A nanobody against a bacterial cytoplasmic protein

How does a binder grip a surface where greasy side chains lie among charged ones? Covering hydrocarbon releases ordered water, but burying a charge or a polar group is costly unless it finds a partner. That is the problem this site on a bacterial cytoplasmic protein poses for a nanobody of 121 residues.

The target sequence: MFEKEDLLKLARMPMPFGKYSGRVLIDLPEEYLLWFARKGFPEGELGRLLQLALEIHIHGLTEIIKPLKRHE

The starting nanobody: EVQLVESGGGLVQPGGSLRLSCAASGRIGSIFLSGWFRQAPGKGRELVASIDSEENREYYPDSVEGRFTISRDNAKRMVYLQMNSLRAEDTAVYYCAAFIETTGGSAALYWGQGTQVTVSS

Folding the sequences together gives this model.
Amino acid sequence: MFEKEDLLKLARMPMPFGKYSGRVLIDLPEEYLLWFARKGFPEGELGRLLQLALEIHIHGLTEIIKPLKRHE
Amino acid sequence: EVQLVESGGGLVQPGGSLRLSCAASGRIGSIFLSGWFRQAPGKGRELVASIDSEENREYYPDSVEGRFTISRDNAKRMVYLQMNSLRAEDTAVYYCAAFIETTGGSAALYWGQGTQVTVSS
């Protein structure tokens, strides 16, 4: 279970640190998300969102959320 | 107790059209993101259309853009896929999926059972 706002954040929130700082969370590479799964996700909201992002990637669902991305 | 049920699949000739429907039922507060996926034998599942409920933005992969159109009717809790100019490679089981917030406030991804679309001479 998750909240409706979590999907909006996945589609819009930038990664706040690390190798892909600034990249929208759902666009983080699956390998990078798997690395967090092996080493431990950050605590709090970011960790929860990264877990959701990984779940969406593993199930091949990343493209369903494209309508939620910001206009450029 | 949220359920998604697809209908409208069947056998059609190349170049033909079909319209798929997806009915949502149960303790639905809102449907905020919907899509159609397909899976051909021996292949992975792929998205063919998605639409959000706020701005009705649509997304299609290149393989179906211009041929398929997603739409929705929130009052009826329905999501549709209009498929035109069908080709043999469109043959697959088509699944409706939706991110739904229940009346209890929790959100989850829900899937239908799938409907077979066969495009054949």
């Amino acid at each position: 279970m998750f909240e409706k706002e979590d999907l909006l954040k996945l589609a819009r929130m930038p990664m706040p640190f690390g190798k892909y700082s600034g990249r929208v969370l759902i666009d983080l590479p699956e390998e990078y998300l798997l690395w967090f799964a092996r080493k431990g996700f950050p605590e709090g909201e970011l960790g929860r969102l990264l877990q959701l992002a990984l779940e969406i990637h593993i199930h091949g669902l990343t493209e369903i959320i494209k309508p939620l991305k910001r206009h450029e | 107790e949220v359920q998604l049920v697809e209908s409208g699949g069947g056998l059609v000739q190349p170049g033909g059209s079909l319209r798929l429907s997806c009915a949502a039922s149960g303790r639905i507060g809102s449907i905020f993101l919907s899509g159609w996926f397909r899976q051909a034998p021996g292949k992975g599942r792929e998205l063919v259309a998605s639409i959000d409920s706020e701005e009705n933005r649509e997304y299609y992969p290149d393989s179906v853009e211009g041929r398929f159109t997603i739409s929705r009717d929130n009052a009826k809790r329905m999501v549709y896929l209009q498929m035109n100019s069908l080709r043999a490679e469109d043959t697959a089981v088509y699944y409706c999926a939706a991110f739904i917030e229940t009346t209890g406030g929790s959100a989850a991804l829900y899937w239908g059972q799938g409907t077979q679309v066969t495009v054949s001479s």

Residues are numbered sequentially along each chain, not by an antibody convention. The site joins the target's N-terminal residues and nearby helix, from Met1 to Leu8, with a largely helical stretch from His59 to His71. All structures here are computed, and all outcomes are judged from those modelled interfaces rather than measured. Each design is built on the best one so far, called the reference, and compared with it.

1. After Ser106 to Ile in CDR3, is the binder predicted to attach better than before? Yes, far better. Both side chains lie against target Met1, but isoleucine offers branched hydrocarbon in place of a hydroxyl, plausibly a better match for methionine. The interface also shifts: binder Glu101 gains a salt bridge to target Lys4 and binder Phe32 reaches target Leu68, while binder Leu33 and Phe37 give up some packing. This design becomes the reference.

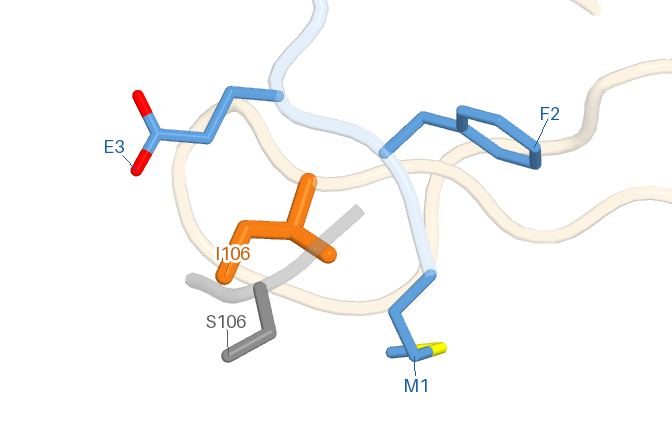
Ser106 to Ile beside target Met1, Phe2 and Glu3, with the old side chain gray, the new one orange and target residues blue. Here and below, any dashes link polar atoms that lie close in one sampled model; only those that persist from model to model count as bonds in the text.

2. What do Phe99 to Leu and Ile106 to Trp, both in CDR3, do to binding? They are predicted to weaken it greatly. Tryptophan spreads across target Met1, Phe2 and Glu3. But where binder Phe99 spans target Phe2, Leu7 and Ile64, leucine reaches only Phe2. Losing that bridge between the two parts of the site may be the cost, though the substitutions cannot be separated.

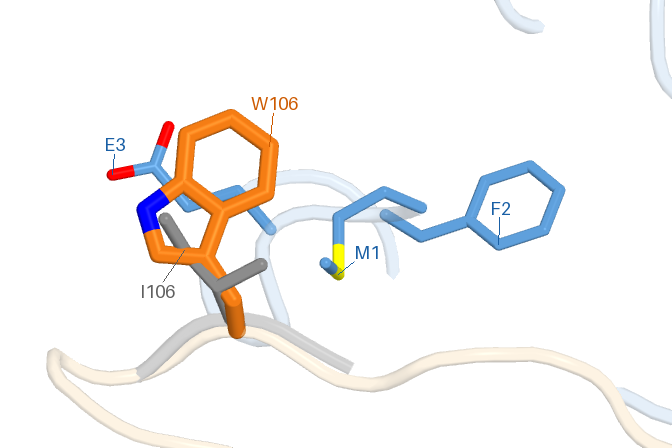
Ile106 to Trp with target Met1, Phe2 and Glu3.

3. Were the binder to carry Thr102 to Ile and Thr103 to Arg in CDR3, how would it fare? Likely better than the reference. Thr102 only grazes target Met1, whereas isoleucine rests against it, and Arg103 brushes Met1 from a position that had no stable contact. More hydrocarbon around the methionine is a reasonable explanation, but the credit belongs to the pair. Both are carried forward.

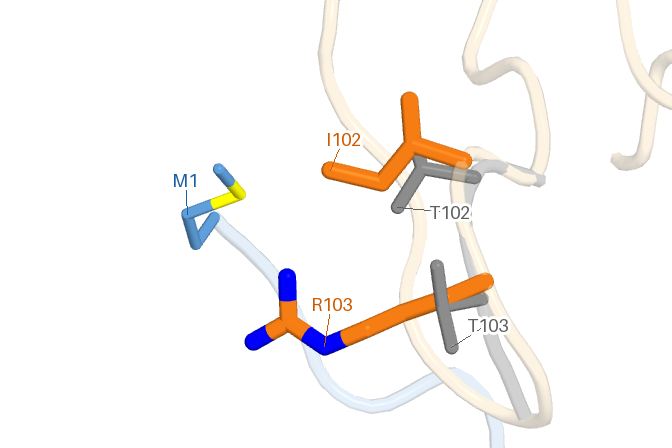
Thr102 to Ile and Thr103 to Arg with target Met1.

4. With Phe32 to Arg and Ser34 to Gly in CDR1, is the binder expected to attach better? No, far less well. The Phe32 ring lies against target Lys4, Leu7, Leu8 and Leu68, while arginine makes only glancing contacts and misses Leu8. A positive charge seems ill suited to leucines and a lysine. Position 34 skims target Ile64 either way, and binder Ser50 loses its hydrogen bond to the backbone of target Glu63.

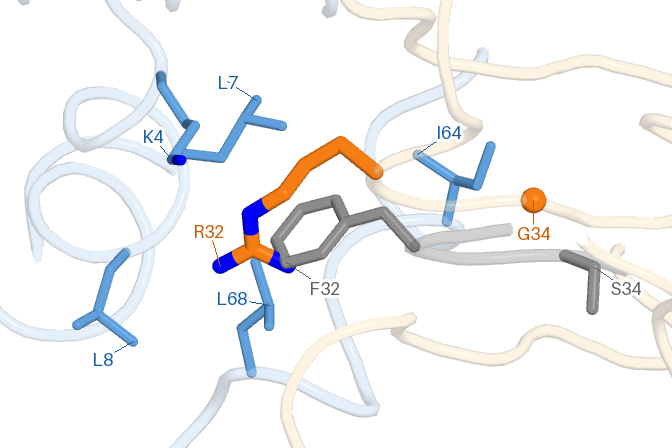
Phe32 to Arg and Ser34 to Gly with target Lys4, Leu7, Leu8, Ile64 and Leu68.

5. What does Glu58 to Thr in CDR2 do to binding? Nothing notable; predicted binding holds steady. The glutamate has no lasting contact with the target, and threonine just reaches target Pro67, while binder Asp52 slips away from that proline. Position 58 appears peripheral, and the reference stands.

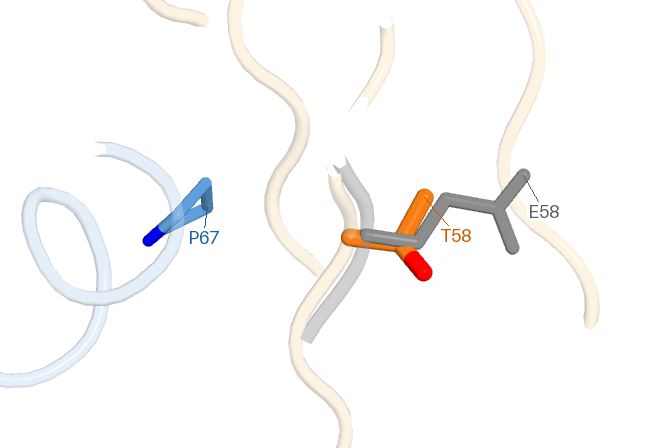
Glu58 to Thr with target Pro67.

6. How would a binder carrying Phe32 to Asp and, in CDR2, Ser50 to Gly fare? Likely far worse than the reference. No reliable bound arrangement emerges, so we can reason only from what is removed. Aspartate replaces the ring that covers the target's leucines with a short, charged group. Glycine lacks the side chain with which Ser50 meets target Ile64 and Pro67 and bonds to the Glu63 backbone. Either loss could matter.

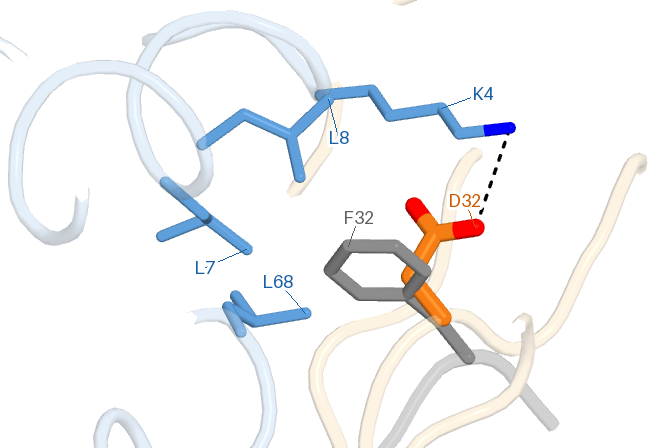
Phe32 to Asp with target Lys4, Leu7, Leu8 and Leu68.

7. After Leu33 to Glu, Tyr59 to Phe and Ala107 to Thr, one in each CDR, is attachment predicted to improve? No, it falls sharply, and the binder cannot be placed with any certainty. In the reference, Leu33 meets target Ile65 and Leu68, poor company for a carboxylate. Tyr59 hydrogen-bonds to target Glu63, presumably through the hydroxyl that phenylalanine lacks. Ala107 pairs with target Phe2 backbone to backbone. The blame cannot be divided among them.

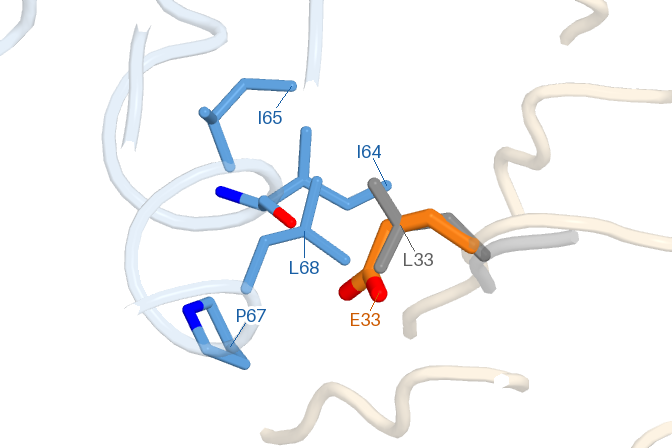
Leu33 to Glu with target Ile64, Ile65, Pro67 and Leu68.

8. What does Leu33 to Pro do on its own? It is predicted to weaken binding greatly, again leaving no trustworthy model of the complex. Proline is nonpolar, but it cannot extend toward target Ile65 and Leu68 as leucine does. It also removes a backbone NH and restricts the chain, so it may distort CDR1 right beside binder Phe32.

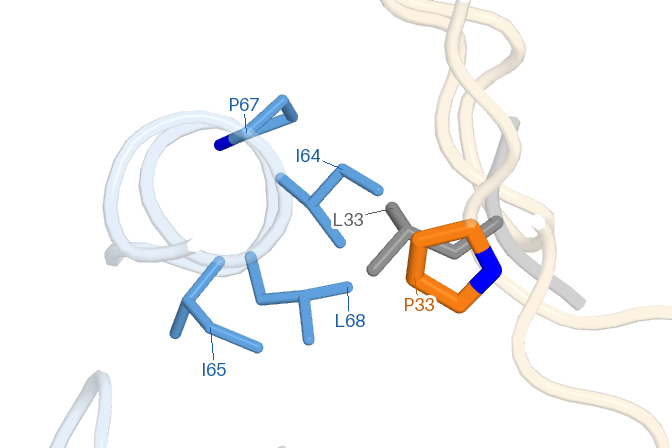
Leu33 to Pro with target Ile64, Ile65, Pro67 and Leu68.

9. Suppose the binder carries Phe32 to Asp with Arg57 to Thr in CDR2: how does it fare? Likely far worse than the reference, with no dependable placement on the target. Arg57 had lain against target Pro67 and bonded to the backbone of target Lys69, a long reach for threonine. Still, every design with a charge at position 32 has fared badly, which points toward the lost ring without isolating it.

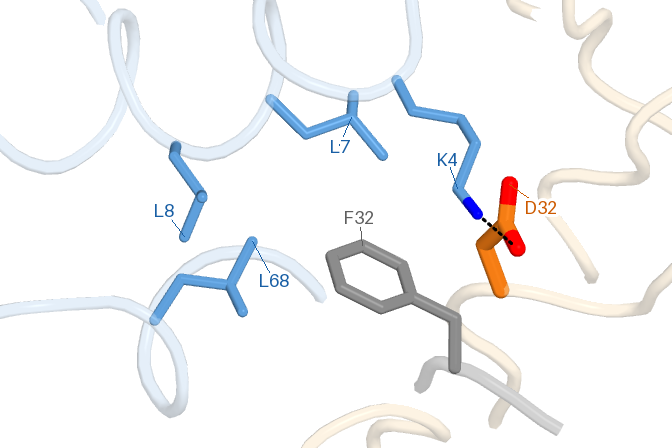
Phe32 to Asp with target Lys4, Leu7, Leu8 and Leu68.

10. With Ser50 to Val and, at the base of CDR3, Ala97 to Thr, is the binder predicted to attach better? No, much less well. Valine keeps the contacts with target Ile64 and Pro67 but has no hydroxyl for the Glu63 backbone. Thr97 meets target Leu61, where alanine only skimmed Ile64. Despite some new contacts elsewhere, binder Phe32 leaves target Leu8 and Leu68, suggesting that the added bulk or the missing bond unsettles the fit.

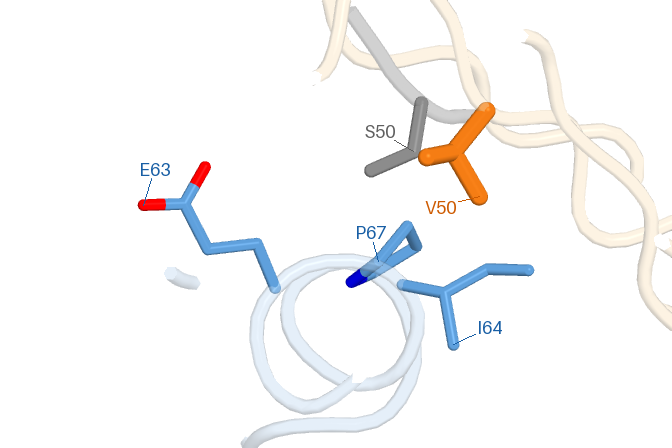
Ser50 to Val with target Glu63, Ile64 and Pro67.

11. What do Leu33 to Val, Ser53 to Phe and Ala107 to Leu do to binding? Together they are predicted to strengthen it. Leu107 keeps the backbone hydrogen bond to target Phe2 and adds side-chain packing against Phe2, Lys4 and Leu7, a plausible though unproven source of the gain. Val33 gives up target Ile65 and Leu68 and just brushes Ile64, while position 53 makes no lasting contact before or after. Binder Asp52 now reaches Leu68, and binder Glu54 forms a salt bridge with Lys4. All three substitutions enter the reference.

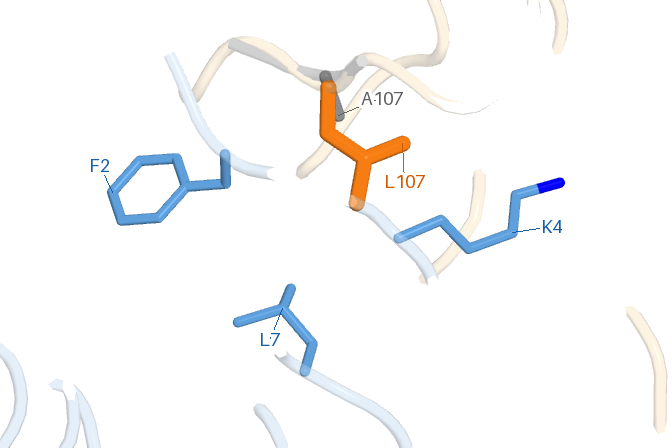
Ala107 to Leu with target Phe2, Lys4 and Leu7.

12. Were CDR2 to carry Ile51 to Leu, Arg57 to Gln and Tyr59 to Arg, how would the binder fare? Likely far worse than the reference. Position 51 stays at the fringe of target Pro67, and Gln57 sits closer against Pro67 and His71 than arginine did. Arg59 keeps target Lys66 and Pro67 but loses tyrosine's packing and hydrogen bond with Glu63, despite its complementary charge. That loss is the most visible suspect.

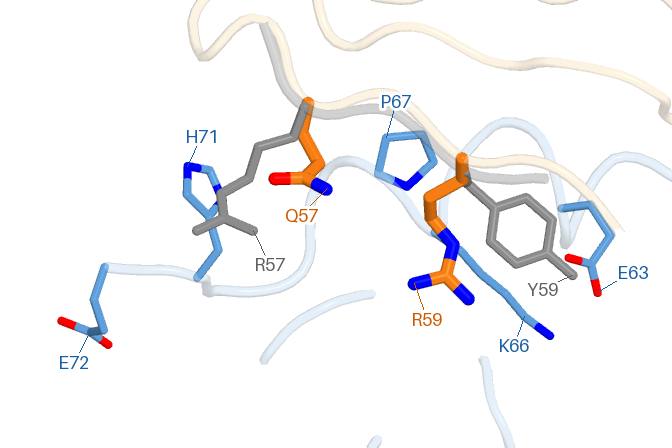
Arg57 to Gln and Tyr59 to Arg with target Glu63, Lys66, Pro67, His71 and Glu72.

13. After Ser34 to Ala, is the binder expected to attach better? No, about as before. Both small side chains make only slight contact with target Ile64, so the hydroxyl appears dispensable. The reference keeps its serine.

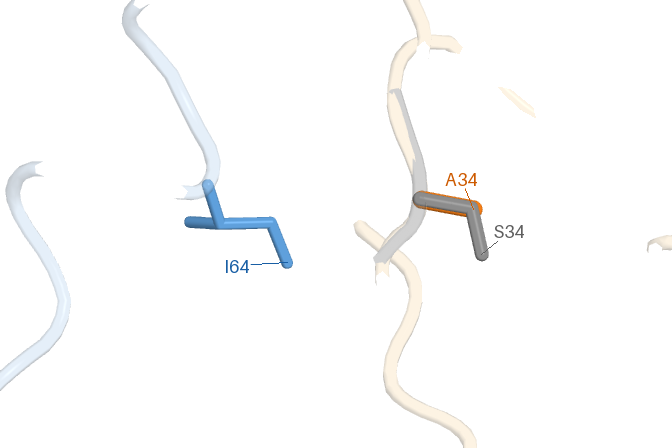
Ser34 to Ala with target Ile64.

14. What does Glu58 to Thr do in the current reference? Nothing notable in the prediction. Glutamate and threonine each just graze target Pro67, which again suggests that charge at this edge counts for little. Glu58 stays.

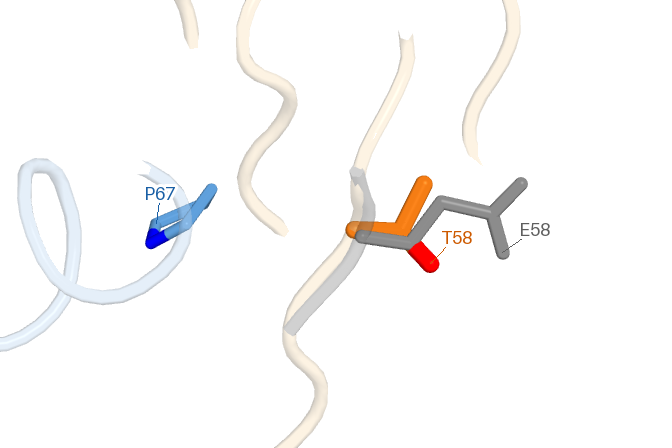
Glu58 to Thr beside target Pro67.

15. How would the binder fare with Glu55 to Gly in CDR2? Likely worse than the reference. Neither residue holds a contact with the target, so direct contacts do not explain the result. Nearby, binder Asp52 loses target Leu68 and binder Glu54 loses its salt bridge to Lys4, although binder Phe32 and Arg57 gain some packing. Glycine may loosen the loop.

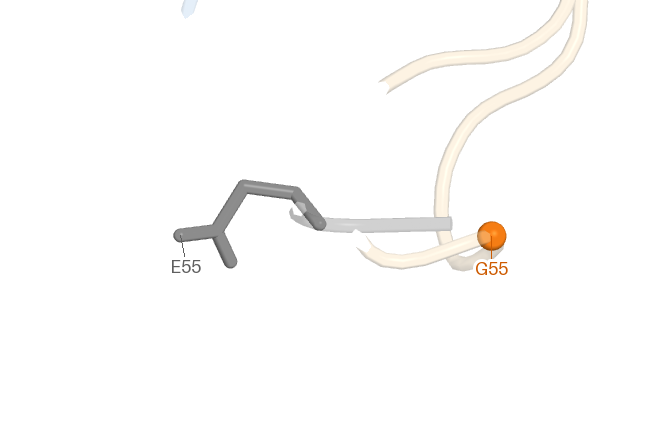
Glu55 to Gly, with the old binder laid onto the new pose and no target residue close enough to draw.

16. With Ser34 to Asp, Phe99 to Trp and Gly105 to Arg, is the binder predicted to attach better? No, far less well, and no convincing complex is found. Aspartate would put a charge beside target Ile64. Tryptophan may be too large for the space that Phe99 fills among target Phe2, Leu7 and Ile64. Arginine adds bulk and positive charge where Gly105 bonds to the backbone of target Lys4. Any of these could be responsible.

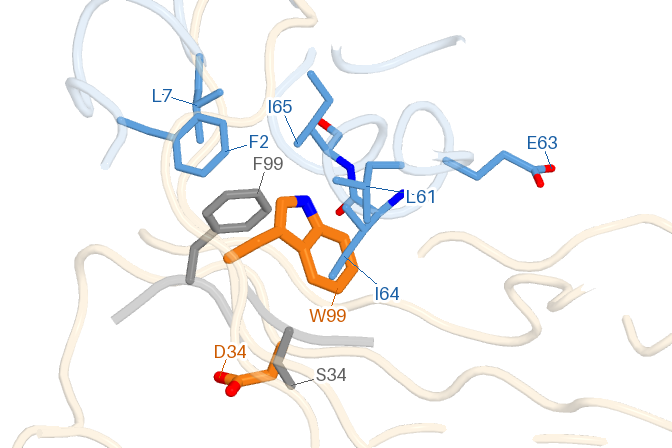
Phe99 to Trp and Ser34 to Asp, laid onto the earlier design's pose, with target Phe2, Leu7, Leu61, Glu63, Ile64 and Ile65.

17. What do Asp52 to Glu and Glu58 to Thr do to binding? It is predicted to hold steady. The longer acid at 52 still lies against target Pro67 and Leu68, and position 58 stays marginal. Binder Glu54 loses its salt bridge to target Lys4 at no evident cost, so that bridge alone is unlikely to explain design 15. The reference is unchanged.

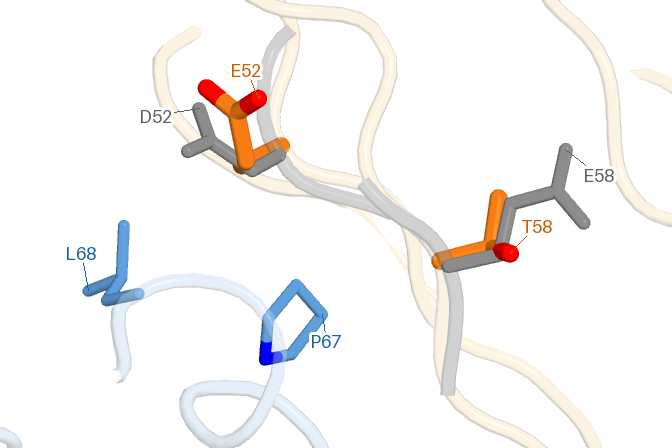
Asp52 to Glu and Glu58 to Thr with target Pro67 and Leu68.

18. Were the binder to carry Arg57 to Asn, how would it fare? Likely on par with the reference. Asparagine settles against target Pro67 and His71, which arginine only brushes, yet the closer contact brings no clear gain. Arginine seems unnecessary here, which adds to the suspicion on Tyr59 to Arg in design 12. The substitution is not kept.

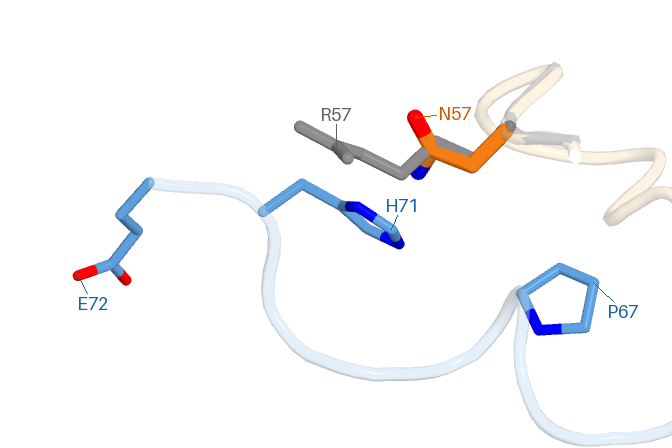
Arg57 to Asn with target Pro67, His71 and Glu72.

The best design overall is design 11, which carries Leu33 to Val, Ser53 to Phe, Thr102 to Ile, Thr103 to Arg, Ser106 to Ile and Ala107 to Leu. It is predicted to bind far better than the starting nanobody, with a confidently modelled interface.

Its sequence: EVQLVESGGGLVQPGGSLRLSCAASGRIGSIFVSGWFRQAPGKGRELVASIDFEENREYYPDSVEGRFTISRDNAKRMVYLQMNSLRAEDTAVYYCAAFIEIRGGILALYWGQGTQVTVSS

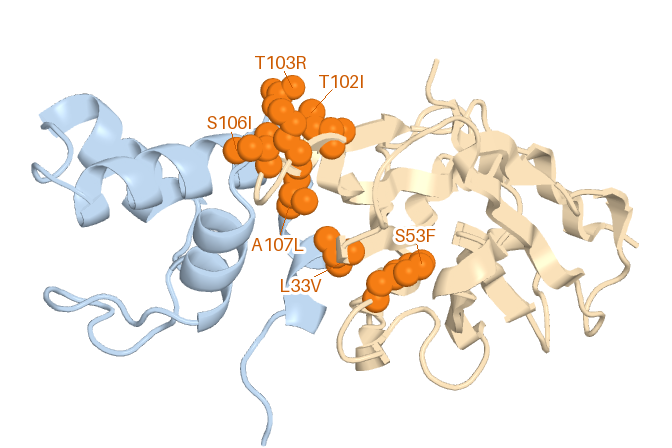
The final complex, with the target pale blue, the binder pale orange and the side chains that differ from the start as orange spheres.

So what does this target want from a binder? The predictions favor aliphatic side chains in CDR3 around the target's N-terminus: Ile106 and Ile102 against Met1, and Leu107 against Phe2, Lys4 and Leu7. Only Ile106 is shown to help on its own. Binder Gly105 and Leu107 supply backbone hydrogen bonds, and binder Glu101 answers the charge of target Lys4.

They also favor keeping binder Phe32 against target Lys4, Leu8 and Leu68, and binder Phe99 across target Phe2, Leu7 and Ile64. At target Glu63 they favor hydroxyl-bearing partners, the small Ser50 and the aromatic Tyr59. These four positions change only alongside others, so their importance is inferred. The binder's Phe37, Leu47, Leu109 and Trp111 cover target Ile64 and Leu61 but remain untested.

Binder positions 34, 52, 57 and 58 accept the modest changes of serine to alanine, aspartate to glutamate, arginine to asparagine and glutamate to threonine, respectively. The predictions argue against proline at 33 and glycine at 55 and, less directly, against resizing Phe99 or placing charges at 32 to 34, which face the target's leucines and isoleucines.